Nanobody substitutions against a Nitrosococcus XRE-family transcriptional regulator

A lone cysteine, set in a loop beside a helical surface rich in alanine and leucine, marked the binding site on the target, an XRE-family transcriptional regulator from Nitrosococcus. The binding effects described here, like the structures behind them, came from prediction rather than measurement.

Target sequence: MSVGKNIKGLRIAAGLTQTQLAKEARINQSGLSKIEREENESITLPTLRKIAKALDCSVVALLEDKDKGKKLRELT

Starting nanobody (VHH): QLQLVESGGGLVQAGGSMRLSCAASGTIFLYTMGWHRQAPGKQRELVAKIVAGRTDYDDSVKGRFTISRDNTKNTVYLQMNSLKVEDTAVYYCAAQDVFDPDTVYWGQGTQVTVSS

Predicted starting complex, target first:
């Protein structure tokens, strides 16, 4: 699962710190840090919705695995 | 490989308005989308960019240009108002990968000519 990498990539590209994104998404910063590091905790759907809204994208975009799609294309 | 196609350029009188469109061949959520321009004999320069709902503009166009996107149509727009002769350039749509900033896809460009 690469949702944490997608969140981090979009956050950095937008010029936001973890504190700024967490504030905008109305979640705590330590929780966002764990999500971005892809630690072994399940991300709830409500939390994903808050982050997606703050990043102006869909939950589906956050779940998209660009590495998986790229790797599949390379094998064929 | 994200493909980008610009449209909407042409000839316009100073003080006029024009809207450029950039249609992408795939989803644009994980890219910094931008408009760049290149006047004759000058380097290509960033005009405006949008990522994760955040926009940024070159000082020369602030208040006159607005970048926006429609994620359902995978399309980015540049609304250009109060155009000046100095805005004359070829305008390029760009998509910069948020995970690999060295990977940038470019459109073919569309000419914008502002006459006095």
């Amino acid at each position: 699962m690469s949702v944490g990498k997608n969140i981090k990539g979009l956050r950095i590209a937008a010029g936001l710190t973890q504190t700024q994104l967490a504030k905008e998404a109305r979640i705590n910063q330590s929780g966002l840090s764990k999500i971005e590091r892809e630690e072994n905790e399940s991300i709830t759907l409500p939390t994903l919705r808050k982050i997606a809204k703050a990043l102006d994208c869909s939950v589906v975009a956050l779940l998209e695995d660009k590495d998986k799609g790229k790797k599949l294309r390379e094998l064929t | 490989q994200l493909q980008l196609v610009e449209s909407g350029g042409g000839l316009v009188q100073a003080g006029g308005s024009m809207r450029l469109s950039c249609a992408a061949s795939g989803t644009i959520f994980l890219y910094t989308m931008g408009w760049h321009r290149q006047a004759p004999g000058k380097q290509r320069e960033l005009v405006a960019k949008i990522v994760a709902g955040r926009t940024d503009y070159d000082d020369s166009v602030k208040g006159r240009f607005t970048i926006s996107r429609d994620n359902t149509k995978n399309t980015v727009y540049l609304q250009m108002n109060s155009l000046k002769v100095e805005d004359t350039a070829v305008y390029y749509c760009a998509a910069q990968d948020v995970f690999d900033p060295d990977t940038v896809y470019w459109g073919q460009g569309t000419q914008v000519t502002v006459s006095s």

Residues were numbered sequentially along each chain, not by an antibody scheme. Each mutant was made from, and compared with, the template, meaning the best design up to that point.

Mutant 1. The model suggested that Ala52→Asp in CDR2 left affinity for the target far lower than before. The alanine had rested against target Leu55, whereas the mutant could not be placed reliably on the target. A larger, charged side chain probably fitted poorly on this nonpolar patch.

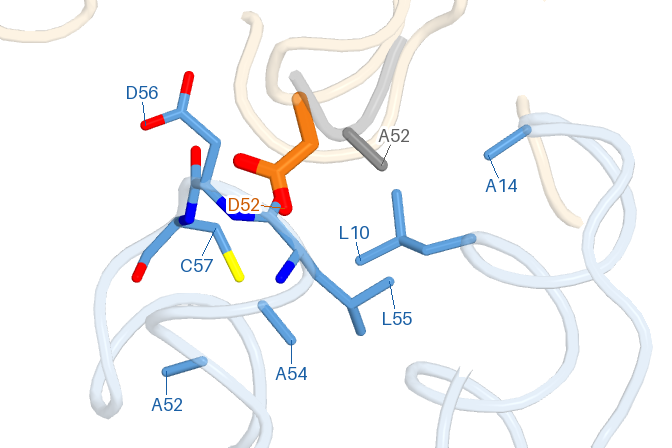
Binder Ala52→Asp laid onto the template's pose, with the old side chain gray, the new one orange, and target residues including Leu10, Ala14 and Leu55 blue. Only one of the repeated predictions is pictured each time, with dashes for its possible hydrogen bonds; a bond that most other predictions lack is treated as absent in the text.

Mutant 2. Phe29→Asp in the binder's CDR1: predicted binding up against the template. Aspartate kept the ring's contacts with target Cys57 and Ala61 and added hydrogen bonds to the backbone and side chain of target Ser58. A carboxylate suits such paired donors, and the gain apparently outweighed the loss of binder Arg69's salt bridge and hydrogen bond to target Asp56. This mutant became the template.

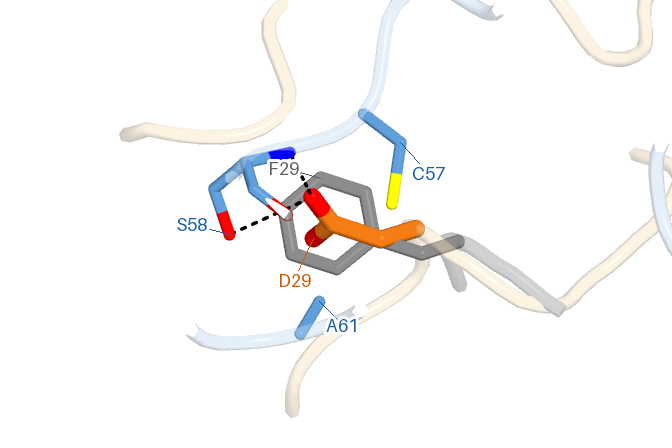
Phe29→Asp beside target Cys57, Ser58 and Ala61.

Mutant 3. Ala52→Val and Asp100→Gly, applied together, yielded a much looser predicted binder, with no dependable bound structure. Binder Asp100, in CDR3, had made no lasting target contact, so crowding by valine near target Leu55 seemed the likelier cause, although the substitutions were not separated.

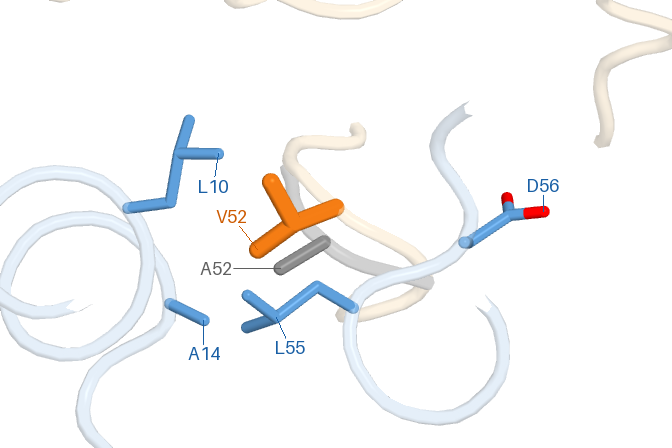
Ala52→Val among target Leu10, Ala14, Leu55 and Asp56.

Mutant 4. The model indicated that Val98→Pro with Tyr105→Leu, both in CDR3, left affinity about where it was. Proline kept valine's contact with target Gly9 but not Ala13, and a marginal contact between binder residue 105 and target Arg73 disappeared. Binder Tyr31 also lost its hydrogen bond to target Lys66, and binder Arg54 its contact with target Ala14. These contacts appeared dispensable, and the template stayed unchanged.

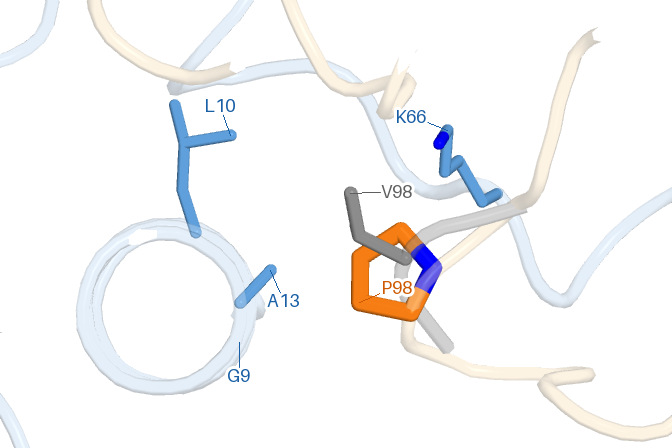
Val98→Pro with target Gly9, Leu10, Ala13 and Lys66.

Mutant 5. Thr32→Val in CDR1: computed binding essentially flat against the template. Both side chains only grazed target Ala13, so exchanging a hydroxyl for a methyl presumably mattered little. The substitution was not kept.

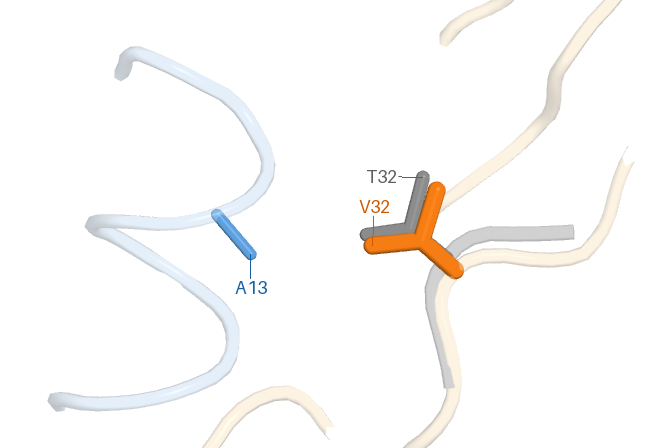
Thr32→Val near target Ala13.

Mutant 6. Leu30→Val and Tyr31→Phe, applied to CDR1, yielded a tighter predicted binder. Valine still met target Leu10 but no longer reached Asn6 or Lys66, and phenylalanine lacked the hydroxyl for a hydrogen bond to that lysine. Elsewhere, binder Arg69 regained its bonds to target Asp56, and binder Phe99 traded target Lys5 for Leu10. Binder Val51 and Val98 lost touch with target Ala14 and Gly9, respectively. The local losses did not explain the gain, which may have come from this resettling. Both substitutions entered the template.

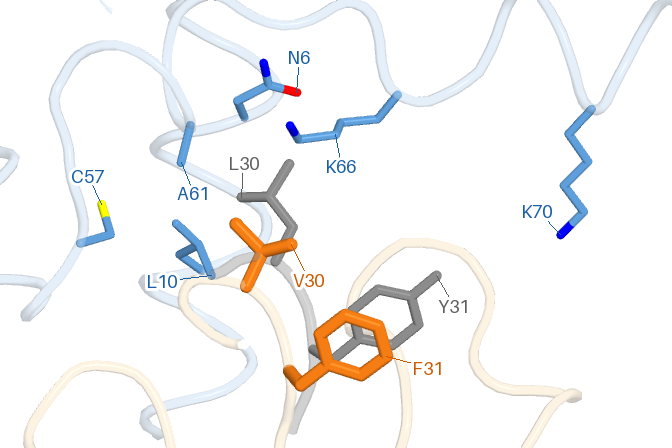
Leu30→Val and Tyr31→Phe with target residues including Asn6, Leu10 and Lys66.

Mutant 7. According to the model, the reversion Asp29→Phe left affinity far lower than before. The ring lay against target Cys57, Ser58 and Ala61 but could form neither hydrogen bond to the serine, and binder Val30 came away from target Leu10. Nonpolar contact seemed a poor replacement for polar pairing at this loop.

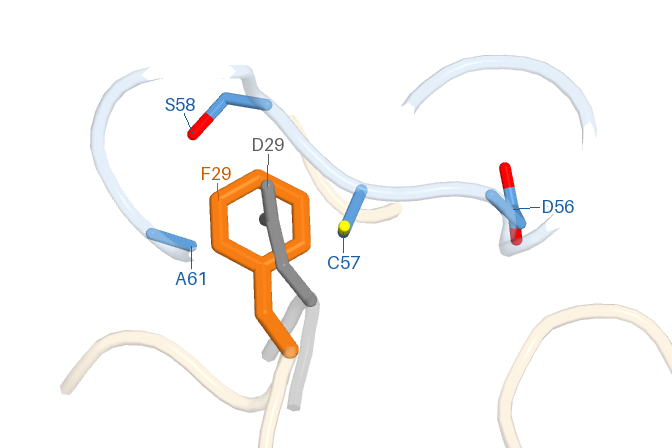
Asp29→Phe beside target Asp56, Cys57, Ser58 and Ala61.

Mutant 8. Gly53→Phe in CDR2 with Val98→His in CDR3: predicted binding sharply down. Glycine had only brushed target Leu55 and Asp56, while phenylalanine pressed on target Ala54 and Asp56. Histidine kept valine's contacts with target Leu10 and Ala13. The binder shifted, gaining some packing elsewhere but losing its Arg54 salt bridge to target Glu24 and its Phe99 contacts with target Gly9 and Leu10. Added bulk at either position could have displaced it.

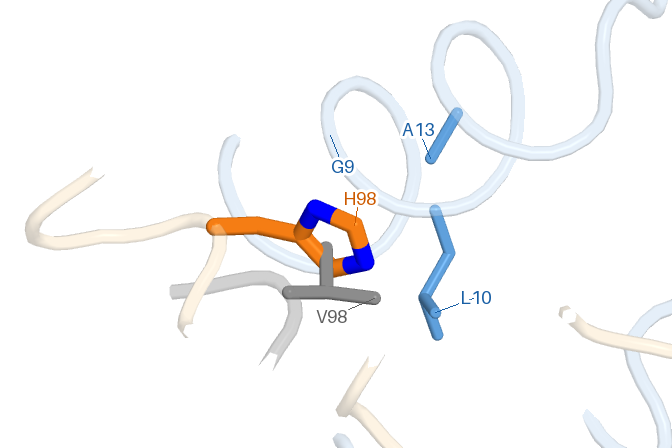
Val98→His with target Gly9, Leu10 and Ala13.

Mutant 9. Ala52→Val and Asp100→Leu yielded a binder expected to hold the target far more loosely. Valine reached target Leu10 and Ala14 as well as Leu55, and leucine touched target Lys70 where aspartate had had no steady partner. These added contacts did not account for the drop. Together with mutants 1 and 3, the result suggested that binder position 52 had little room beyond a methyl group, though valine was not tested alone.

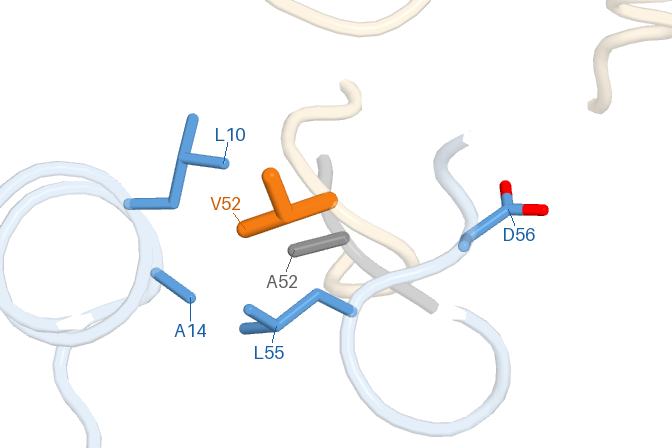
Ala52→Val with target Leu10, Ala14, Leu55 and Asp56.

Mutant 10. Val30→Leu, Asp97→Gly and Phe99→His on the binder: modelled binding up against the template. The restored leucine touched target Asn6 as well as Leu10, and binder position 97 had no stable contact before or after. Phenylalanine had spread over target Asn6, Gly9, Leu10 and Lys66, whereas histidine leaned on target Lys5 and hydrogen-bonded to Asn6, plausibly a better match for this polar end of the helix. Binder Val51 and Val98 recovered target Ala14 and Gly9, while binder Arg69 released target Asp56. All three substitutions were carried forward, their separate contributions unknown.

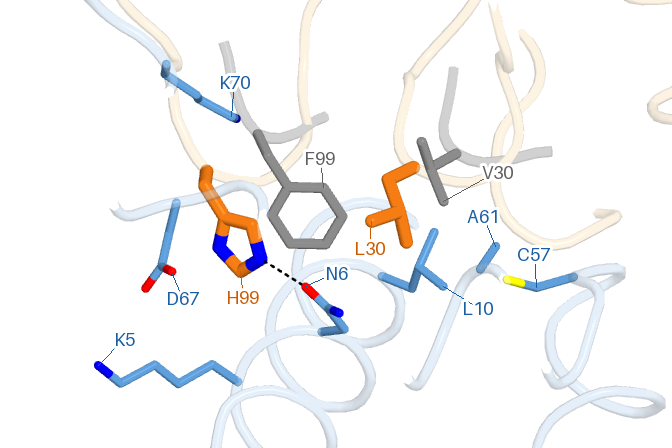
Phe99→His and Val30→Leu with target residues including Lys5, Asn6 and Leu10.

Mutant 11. The model suggested that Asp29→Phe with His99→Phe left affinity much lower than before. The rings still touched target Ser58 and Asn6, respectively, but the hydrogen bonds to both were gone. Binder Leu30 also lost target Asn6, and binder Val51 lost target Ala14. Renewed pairing of binder Arg69 with target Asp56 evidently did not compensate.

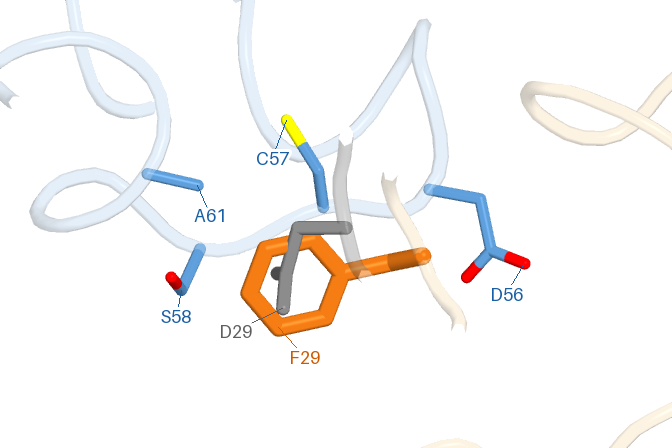
Asp29→Phe with target Asp56, Cys57, Ser58 and Ala61.

Mutant 12. Thr32→Ile and Val98→Ile yielded a binder predicted to be roughly equivalent to the template. Binder Ile32 made fuller contact with target Ala13, while Ile98 kept target Gly9 and Leu10 and exchanged Ala13 for Asn6. This helix face seemed to tolerate slightly larger aliphatic groups without rewarding them, and neither substitution was kept.

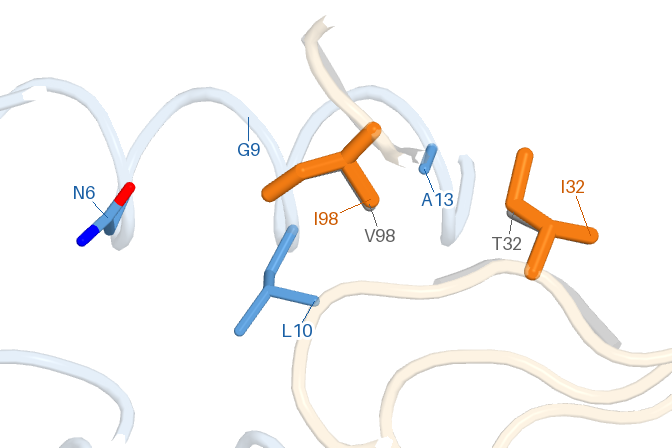
Val98→Ile and Thr32→Ile with target Asn6, Gly9, Leu10 and Ala13.

Mutant 13. In the model, Asp29→Phe, Val98→Ile and His99→Phe left affinity far below the template's. Isoleucine preserved valine's contacts, but binder Phe29 touched only target Ala61, and binder Phe99 lay on target Lys5 and Gly9. As in mutant 11, the missing hydrogen bonds to target Ser58 and Asn6 offered the likeliest explanation.

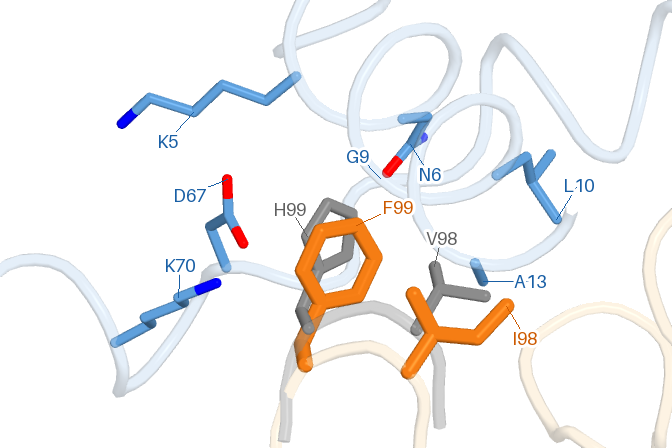
His99→Phe and Val98→Ile with target residues including Lys5, Asn6, Gly9 and Ala13.

Mutant 14. Thr27→Asp in CDR1 with Arg54→Phe in CDR2: computed binding steeply down. Phenylalanine kept arginine's packing against target Ala14 and Leu16 and added Leu55, but forfeited the salt bridge to target Glu24 and the hydrogen bond to the backbone of target Ala54. Threonine's hydrogen bond to target Lys66 vanished, and binder Asp27 and Asp29 both sat near target Glu64, with Asp29 detached from target Cys57 and Ser58. Charge repulsion and lost polar bonds probably both contributed, despite a new backbone hydrogen bond between binder Gly53 and target Leu55.

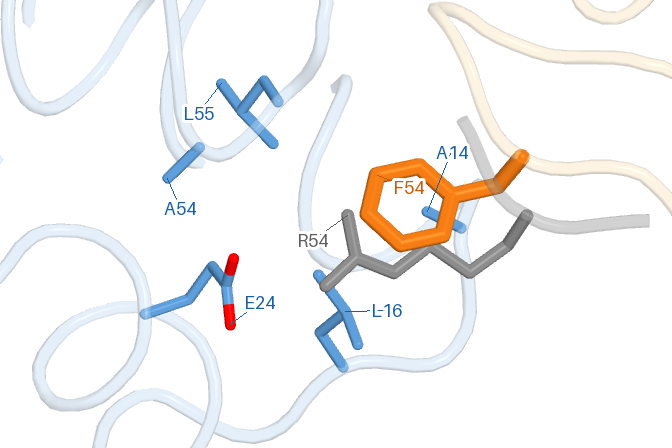
Binder Arg54→Phe with target Ala14, Leu16, Glu24, Ala54 and Leu55.

Mutant 15. Asp29→Phe, applied alone, yielded a far looser predicted binder. The ring settled on target Ala61 and Glu64, giving up aspartate's contact with target Cys57 and its hydrogen bonds to Ser58. Binder Asn71 also lost its hydrogen bond to the backbone of target Asp56. The aspartate therefore appeared important even with binder His99 in place.

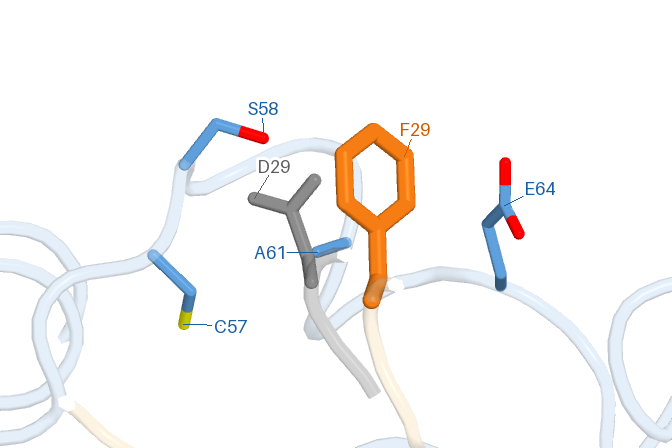
Asp29→Phe with target Cys57, Ser58, Ala61 and Glu64.

Mutant 16. The model suggested that Arg54→Pro, Val98→Trp and His99→Ile left affinity far lower than before. No trustworthy bound arrangement emerged, so the cause remained uncertain. The substitutions removed the polar partners of target Glu24 and Asn6, constrained the CDR2 backbone, and put a large ring where valine had fitted against target Gly9, Leu10 and Ala13.

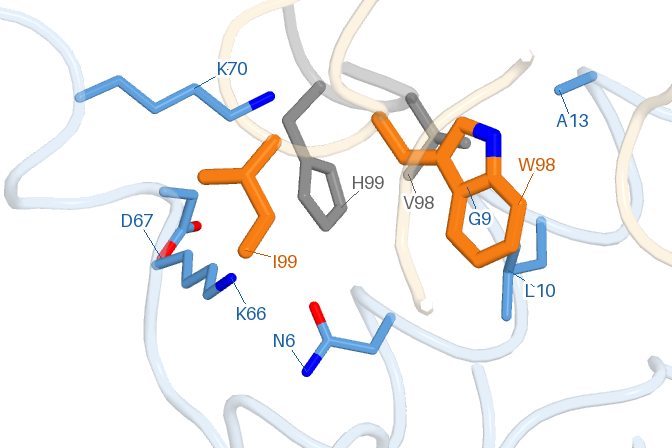
Val98→Trp and His99→Ile laid onto the template's pose, with target residues including Asn6, Gly9, Leu10 and Ala13.

The best design overall was mutant 10, which had a confidently modelled interface and was predicted to bind far better than the starting nanobody. Its net substitutions were Phe29→Asp, Tyr31→Phe, Asp97→Gly and Phe99→His.

Final sequence: QLQLVESGGGLVQAGGSMRLSCAASGTIDLFTMGWHRQAPGKQRELVAKIVAGRTDYDDSVKGRFTISRDNTKNTVYLQMNSLKVEDTAVYYCAAQGVHDPDTVYWGQGTQVTVSS

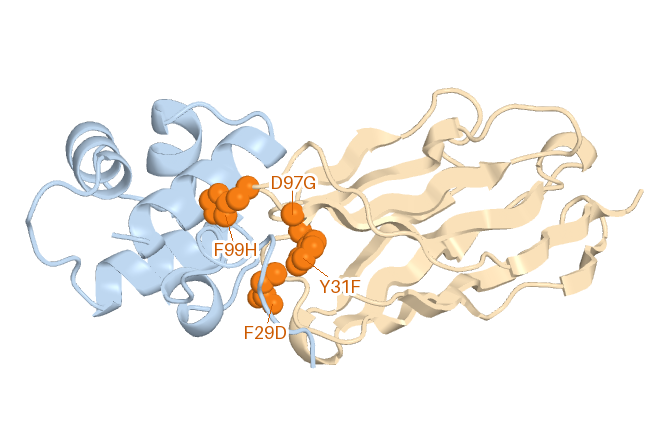
The final complex, with the target pale blue, the binder pale orange and the side chains that differ from the start as orange spheres.

The predictions most clearly favored aspartate at binder position 29, hydrogen-bonded to target Ser58. In CDR2 they favored a small Ala52 against target Leu55 and, on evidence from combined substitutions only, Gly53 and an Arg54 reaching target Glu24. Modest aliphatic side chains at binder positions 30, 51 and 98 covered the target helix around Leu10, Ala13 and Ala14. Binder His99 and Thr27 supplied hydrogen bonds to target Asn6 and Lys66, though neither was tested alone, while the salt bridge from binder Arg69 to target Asp56 seemed optional. The predictions disfavored phenylalanine at binder position 29 and charge or bulk at 52. Less certainly, they also disfavored large rings at 53 or 98, loss of the arginine at 54, and an acid at 27 near target Glu64.